Designing a minibinder against Cys-tRNA(Pro)/Cys-tRNA(Cys) deacylase

This site on Cys-tRNA(Pro)/Cys-tRNA(Cys) deacylase poses a mixed chemical problem. A binder must cover small and nonpolar side chains while also satisfying nearby charges and exposed backbone groups. Nothing here is measured in a lab: every structure and outcome is computed.

Target sequence: MSTAKSKGGKAGKGGRAGRGGTGTPATVAAAQAGIEYTLHSYEADPDAESYGEAAADALGVPHGRLFKTLLAEVDGRLTVGVVPVSATLDLKALAAAAGGKKARMADPRDAERATGYVVGGISPLGQRRTLPTVVDESVSALGTVYVSAGRRGLQIELVPADLVRLTGAEVAPIARG

Starting binder, 73 residues: MGGVTETYLDLIEINIERIRNTRDPGAIRRHSRSALRLIYLLGKHLEERARRAAAGEPPTEDDAADEAALRAQ

This is the structural model for those sequences.
């Protein structure tokens, strides 16, 4: 496992910020925002049934602290839902939180096109399009959370307030289970 | 480093700032509802921490982090 913290300042374990380092749109967005974050690398299992739960297990992180990023259509508008990897996205709750009435899971190709990421590595940060985003309320009970850094095998750890600020997300109870 | 209390407070502040920076009645309603929900959850968090202390139960890791953050103020 490899950790990296990148910011104009500071503090924590891991690597360092660098211009030629590994970058994704998510790590670029975090660096440009000047927030504190830590990058965690792990060996991605291409045969995993759940990319998120496998990531949490590989990193030794409780499943409730690592979140997956899913896309739905709420009244035809692509909308991002961020929920614990051990949970499922409550589509009715997502629709309500986004100010709509009906939601369905987005076509994976539409999700990849809109975000610029590949399914299994979608980050809520640095997406190609700015999309309405809802983050599950459980982040409020945590000091830090983990989300994809934009590719399989890389997670970014940050405080919930920074996640919510960078995404413009609503915080609502959208996780089942 | 922040504890769970700090997380709740930060998220509440984000919603308050959003209320201040919009004229859209729908957005005002949404952010107000979210802030009130977070205040409620913070209250429950603090009540449970107080209950554990009064019952003599050992502090959780979150309790210790909250206490460290408060002392740093």

The binder's first helix lays Val4, Thr7, Tyr8, Asp10, Leu11, Ile14 and Arg18 against the target, while its second offers Arg30 and Arg37 to target glutamates. All mutations are in the binder. Each candidate is made from, and compared with, the parent sequence, meaning the best design so far.

Is there any binding benefit from tyrosine in place of both Leu11 and Arg18?

Prediction: None; the pair is a large liability. The parent's Leu11 rests on target Ser140 and Val164, and its Arg18 hydrogen-bonds to the target backbone at Val164 and Ala169. The candidate has no reliable pose, so crowding by the rings and loss of those bonds are only possible explanations.

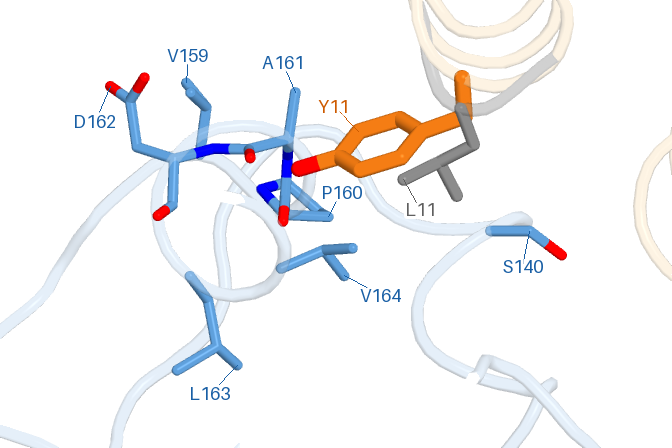
Tyrosine in place of Leu11, overlaid on the parent's pose near target Ser140 and Val164, with the old side chain gray, the new orange and the target blue. These views use one predicted model apiece and draw its polar contacts as dashes; some don't hold up in repeat predictions, and the text doesn't count them.

How does a candidate with aspartate in place of Leu11, glycine in place of Arg37 and glutamate in place of Asp62 compare with the parent?

Prediction: It probably underperforms by a wide margin. Again no dependable pose emerges. Aspartate would put a charge beside the target's nonpolar Val164, and glycine cannot replace Arg37's salt bridge to target Glu137. Asp62 has no steady contact in this parent.

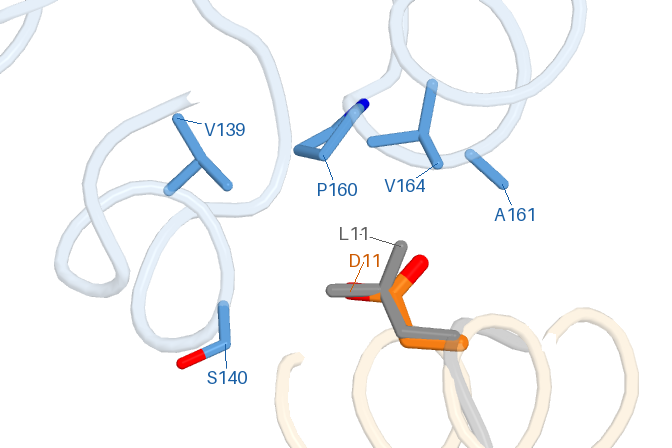
Aspartate in place of Leu11, overlaid on the parent's pose near target Ser140 and Val164.

Is it true that arginine in place of Met1, isoleucine in place of Thr5 and arginine in place of Asn21 would leave binding unaffected?

Prediction: No, binding is expected to rise. None of the old residues holds a steady contact, and of the new ones only Arg1 grazes the target, at Val159, so these contacts hardly explain the gain. This candidate becomes the parent sequence.

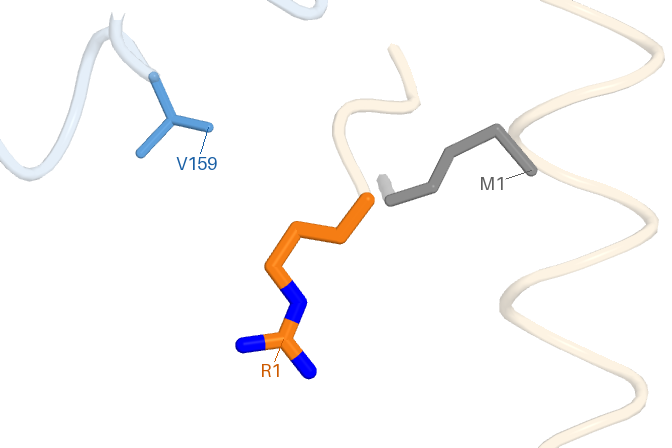
Arginine in place of Met1, beside target Val159.

Is the effect on affinity of serine in place of Thr7 and leucine in place of Tyr8 positive, negative or null?

Prediction: Negative. Thr7 sits against target Ser140 and Pro160 and hydrogen-bonds to the backbone of Leu142; serine, a methyl group smaller, only brushes Leu142 and Pro160. Leu8 keeps target Ser140 but gives up Ala141. The binder's Asp62 also loses a salt bridge that it makes to target Arg65 in the current parent.

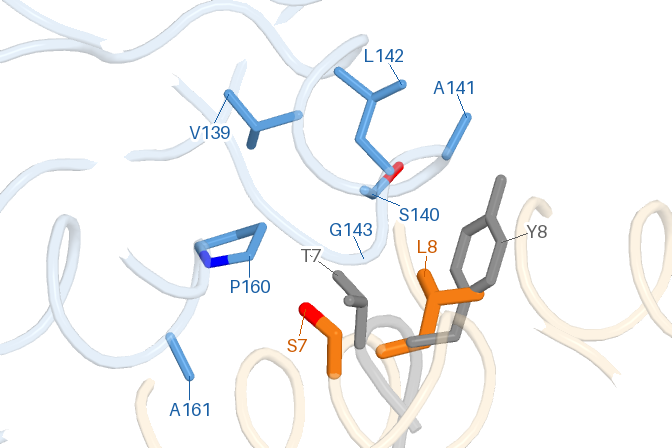
Serine in place of Thr7 and leucine in place of Tyr8, near target Ser140, Leu142 and Pro160.

With tyrosine in place of Gly3 and isoleucine in place of Val4, should we expect the binder to improve?

Prediction: No, expect a steep decline. Ile4 covers target Ala141 and Leu142 just as valine does, while Tyr3 loses glycine's faint touch on target Gly143. Binder Tyr8 leaves target Ala141, and the bridge to target Arg65 goes. The loop may need glycine's flexibility, but the contacts leave the size of the drop unexplained.

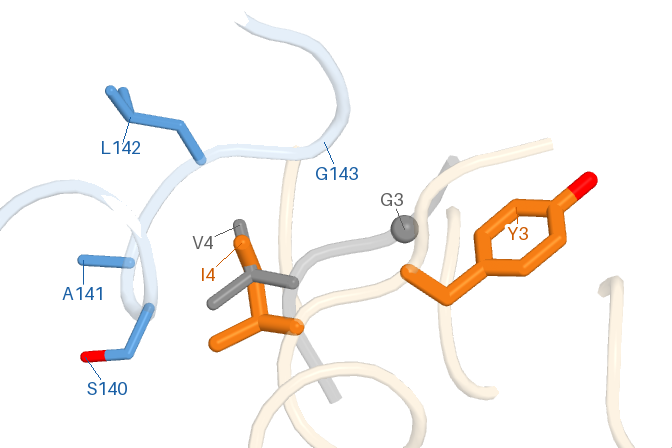
Tyrosine in place of Gly3 and isoleucine in place of Val4, near target Ala141, Leu142 and Gly143.

Does binding gain anything from leucine in place of both Arg18 and Ser34?

Prediction: No, the pair is a liability. Leucine's side chain cannot donate Arg18's hydrogen bond to the backbone of target Ala169, and Leu18 finds no steady partner. Leu34 settles onto target Val171, which serine only skims, but this apparently fails to compensate. Binder Leu41 also leaves target Glu137.

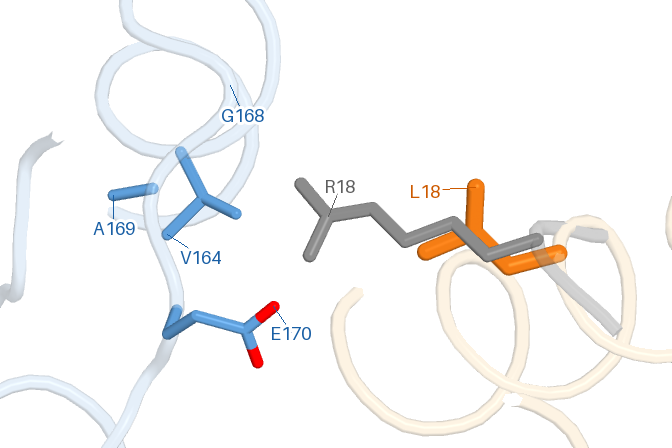
Leucine in place of Arg18, near target Gly168 and Ala169.

How does the binder fare against its parent with glutamine in place of Glu6 and leucine in place of Tyr8?

Prediction: It probably outperforms the parent. Position 6 has no steady contact either way, and Leu8 again keeps target Ser140 while releasing Ala141, so no added contact at these positions explains the gain. Because Leu8 appears in both a loss and a gain, Ser7 becomes the likelier cause of that earlier decline. This candidate is the new parent sequence.

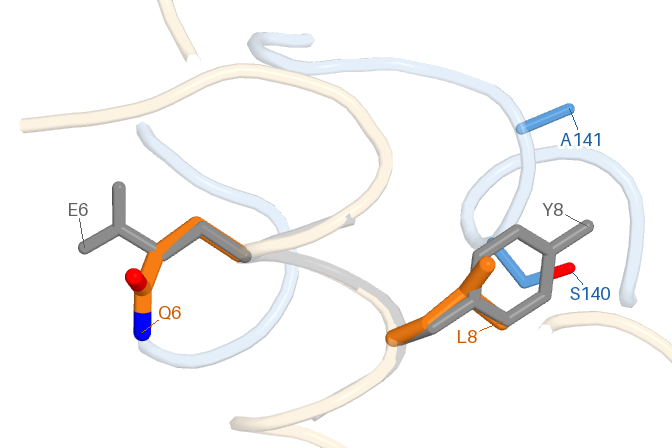
Glutamine in place of Glu6 and leucine in place of Tyr8, near target Ser140 and Ala141.

Would binding be unaffected by methionine in place of Arg1, valine in place of Leu8 and tyrosine in place of Leu11?

Prediction: No, binding is expected to drop sharply. In this parent, Arg1 lies against target Thr144 and forms a salt bridge with Glu157, which methionine cannot do. Leu8 and Leu11 both meet target Ser140. The candidate yields no trustworthy pose, as with the earlier Tyr11 candidate, which casts suspicion on that ring.

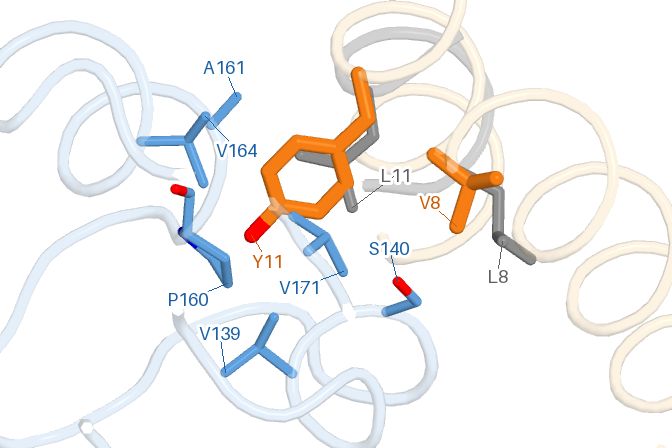
Valine in place of Leu8 and tyrosine in place of Leu11, near target Ser140 and Val164.

Is the combined effect of methionine in place of Leu11, tyrosine in place of Arg30 and serine in place of Asp62 positive, negative or null?

Prediction: Negative. Met11 keeps target Val164 and trades Ser140 for Pro160. Tyr30 exchanges a salt bridge with target Glu170 for a hydrogen bond to the Val171 backbone. Ser62 loses both the bridge to target Arg65 and a hydrogen bond to the Gly143 backbone. The missing charge pairs plausibly contribute.

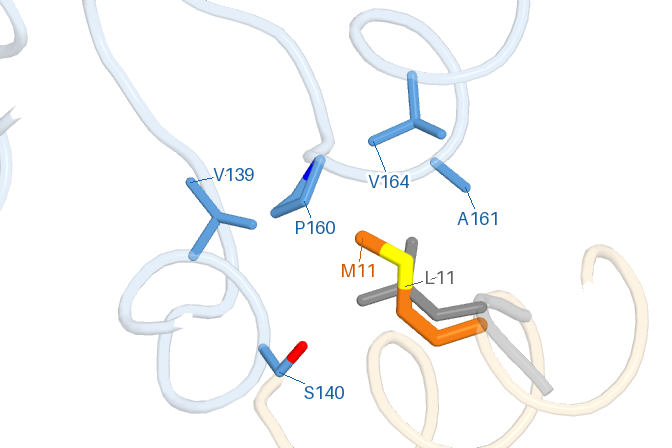
Methionine in place of Leu11, near target Ser140, Pro160 and Val164.

If we introduce leucine in place of Gly2, phenylalanine in place of Leu11 and valine in place of Asp62, should the binder improve?

Prediction: No, expect a large decline. Phe11 reaches more of the target than leucine, adding Val139, Pro160, Ala161 and Val171, yet binder Val4 and Thr7 lose their packing and hydrogen bond, respectively, at target Leu142. The ring may wedge the helix out of place. Val62 abandons aspartate's polar contacts, while Leu2, like glycine, only grazes target Gly143.

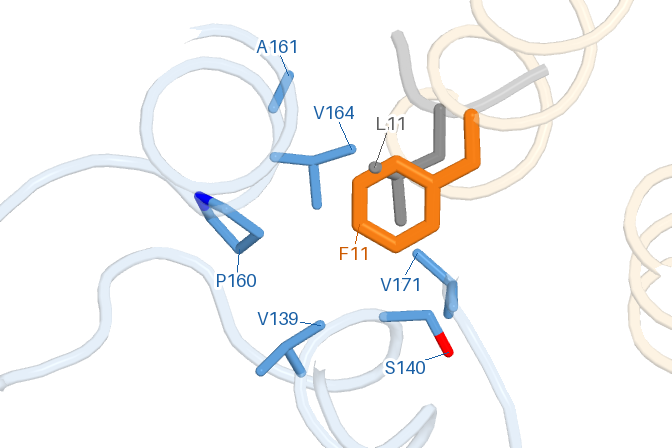
Phenylalanine in place of Leu11, among target Val139, Pro160, Val164 and Val171.

Is there any binding benefit from leucine in place of Val4, phenylalanine in place of Leu8 and serine in place of Arg30?

Prediction: None; the set is a heavy liability. The larger residues at 4 and 8 gain no new partners, and Ser30 scarcely reaches target Glu170, forfeiting the salt bridge. Thr7's hydrogen bond and Asp62's bridge also disappear, suggesting that extra bulk unsettles the fit.

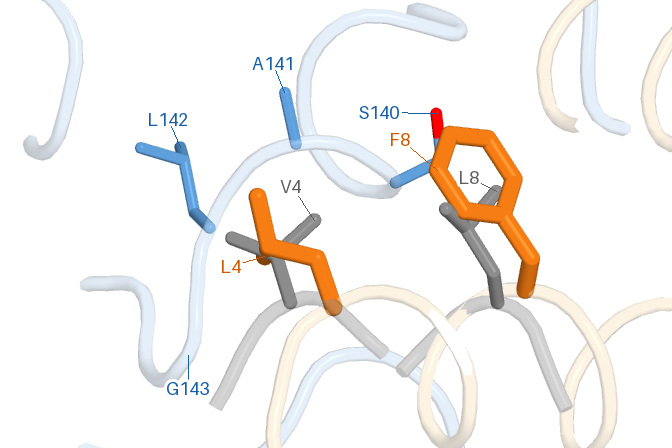
Leucine in place of Val4 and phenylalanine in place of Leu8, near target Ser140, Ala141 and Leu142.

How does a candidate with tryptophan in place of Val4 and aspartate in place of Arg37 measure up to the parent?

Prediction: It probably falls far short. Despite its size, Trp4 retains only target Ala141 and loses Leu142. Asp37 makes no steady contact, and its negative charge would be expected to repel target Glu137, arginine's former partner.

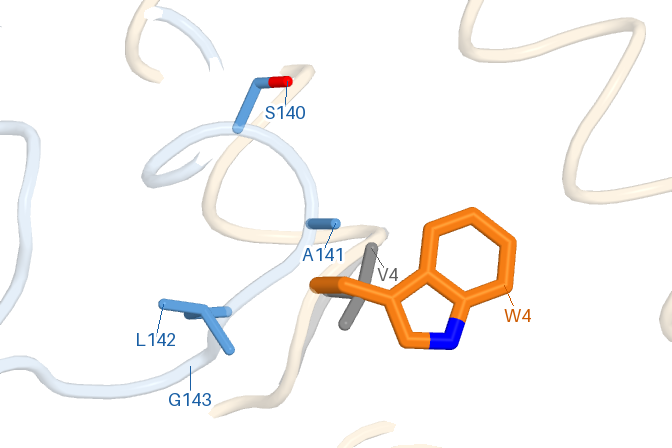
Tryptophan in place of Val4, near target Ala141 and Leu142.

Is it true that proline in place of Val4, glutamate in place of Arg18 and alanine in place of Asp62 would leave binding unchanged?

Prediction: No, binding is expected to fall steeply. Pro4 keeps target Ala141 but loses Leu142. Glu18 cannot donate to the backbone carbonyl of target Ala169, and Ala62 engages neither target Arg65 nor Gly143. Three separate holds weaken together, so blame cannot be assigned.

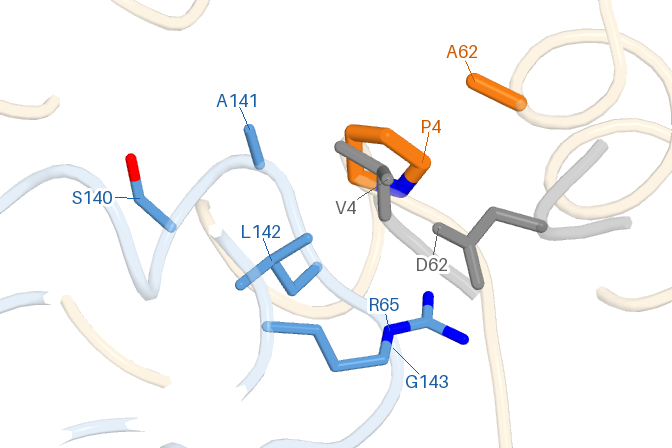
Proline in place of Val4 and alanine in place of Asp62, near target Arg65, Ala141 and Leu142.

Is the effect of leucine in place of Asp10, isoleucine in place of Arg18 and glycine in place of Asp62 positive, negative or null?

Prediction: Negative. Leu10 still meets target Ala161, Ile18 swaps the backbone hydrogen bond for contact with target Gly168, and Gly62 loses aspartate's partners. The binder shifts, and Val4 and Thr7 lose their holds on target Leu142. The polar links may help keep it aligned.

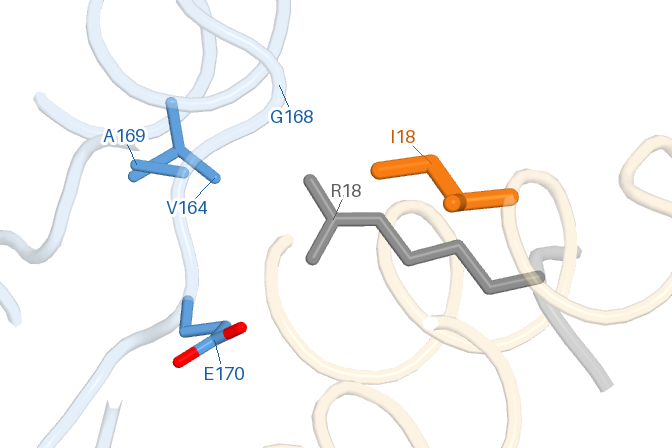
Isoleucine in place of Arg18, near target Gly168 and Ala169.

Should we expect improvement from tryptophan in place of Thr7 and tyrosine in place of Leu8?

Prediction: No, expect a decline. Trp7 lacks threonine's hydrogen bond and lies across target Ala141, Leu142 and Gly143, while the pose shifts and binder Val4 loses its packing. Tyr8 still meets target Ser140 and is present in earlier parents, so tryptophan is the stronger suspect.

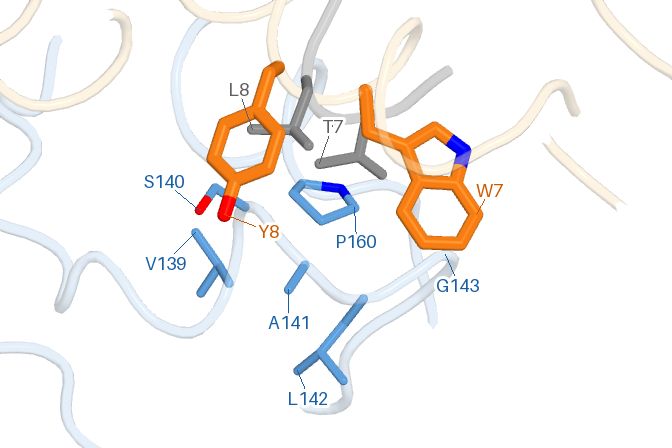
Tryptophan in place of Thr7 and tyrosine in place of Leu8, near target Ser140, Ala141 and Leu142.

The best design overall carries Arg1, Ile5, Gln6, Leu8 and Arg21. It is predicted to bind better than the start, with a confidently modelled interface.

Final sequence: RGGVIQTLLDLIEINIERIRRTRDPGAIRRHSRSALRLIYLLGKHLEERARRAAAGEPPTEDDAADEAALRAQ

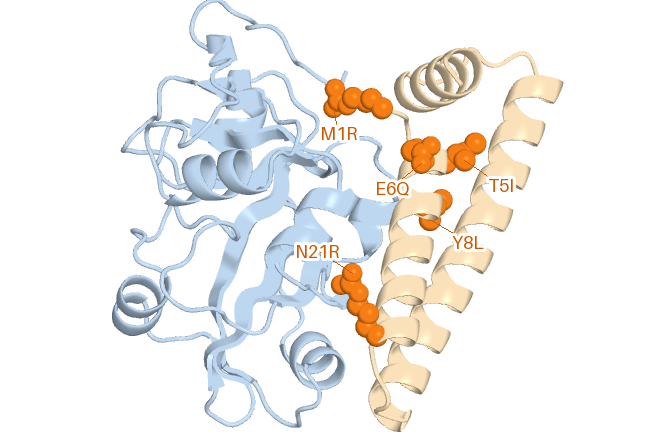
The final complex, with the target pale blue, the binder pale orange and side chains that differ from the start as orange spheres.

Since no mutation is tested alone, preferences at single positions are inferences. The predictions favor moderately sized side chains along the binder's first helix: Val4 on target Ala141 and Leu142, Leu8 on Ser140, and Leu11 and Ile14 on Val164. They favor Thr7, which combines compact packing with a hydrogen bond to the target backbone.

Around this core, they favor complementary polar groups: binder Arg18 to the target's Ala169 backbone, binder Arg1, Arg30 and Arg37 to target Glu157, Glu170 and Glu137 respectively, and binder Asp62 to target Arg65. They disfavor aromatic rings at binder positions 4, 7 and 11, negative charge at 11, 18 or 37, and trading a polar link for extra nonpolar contact.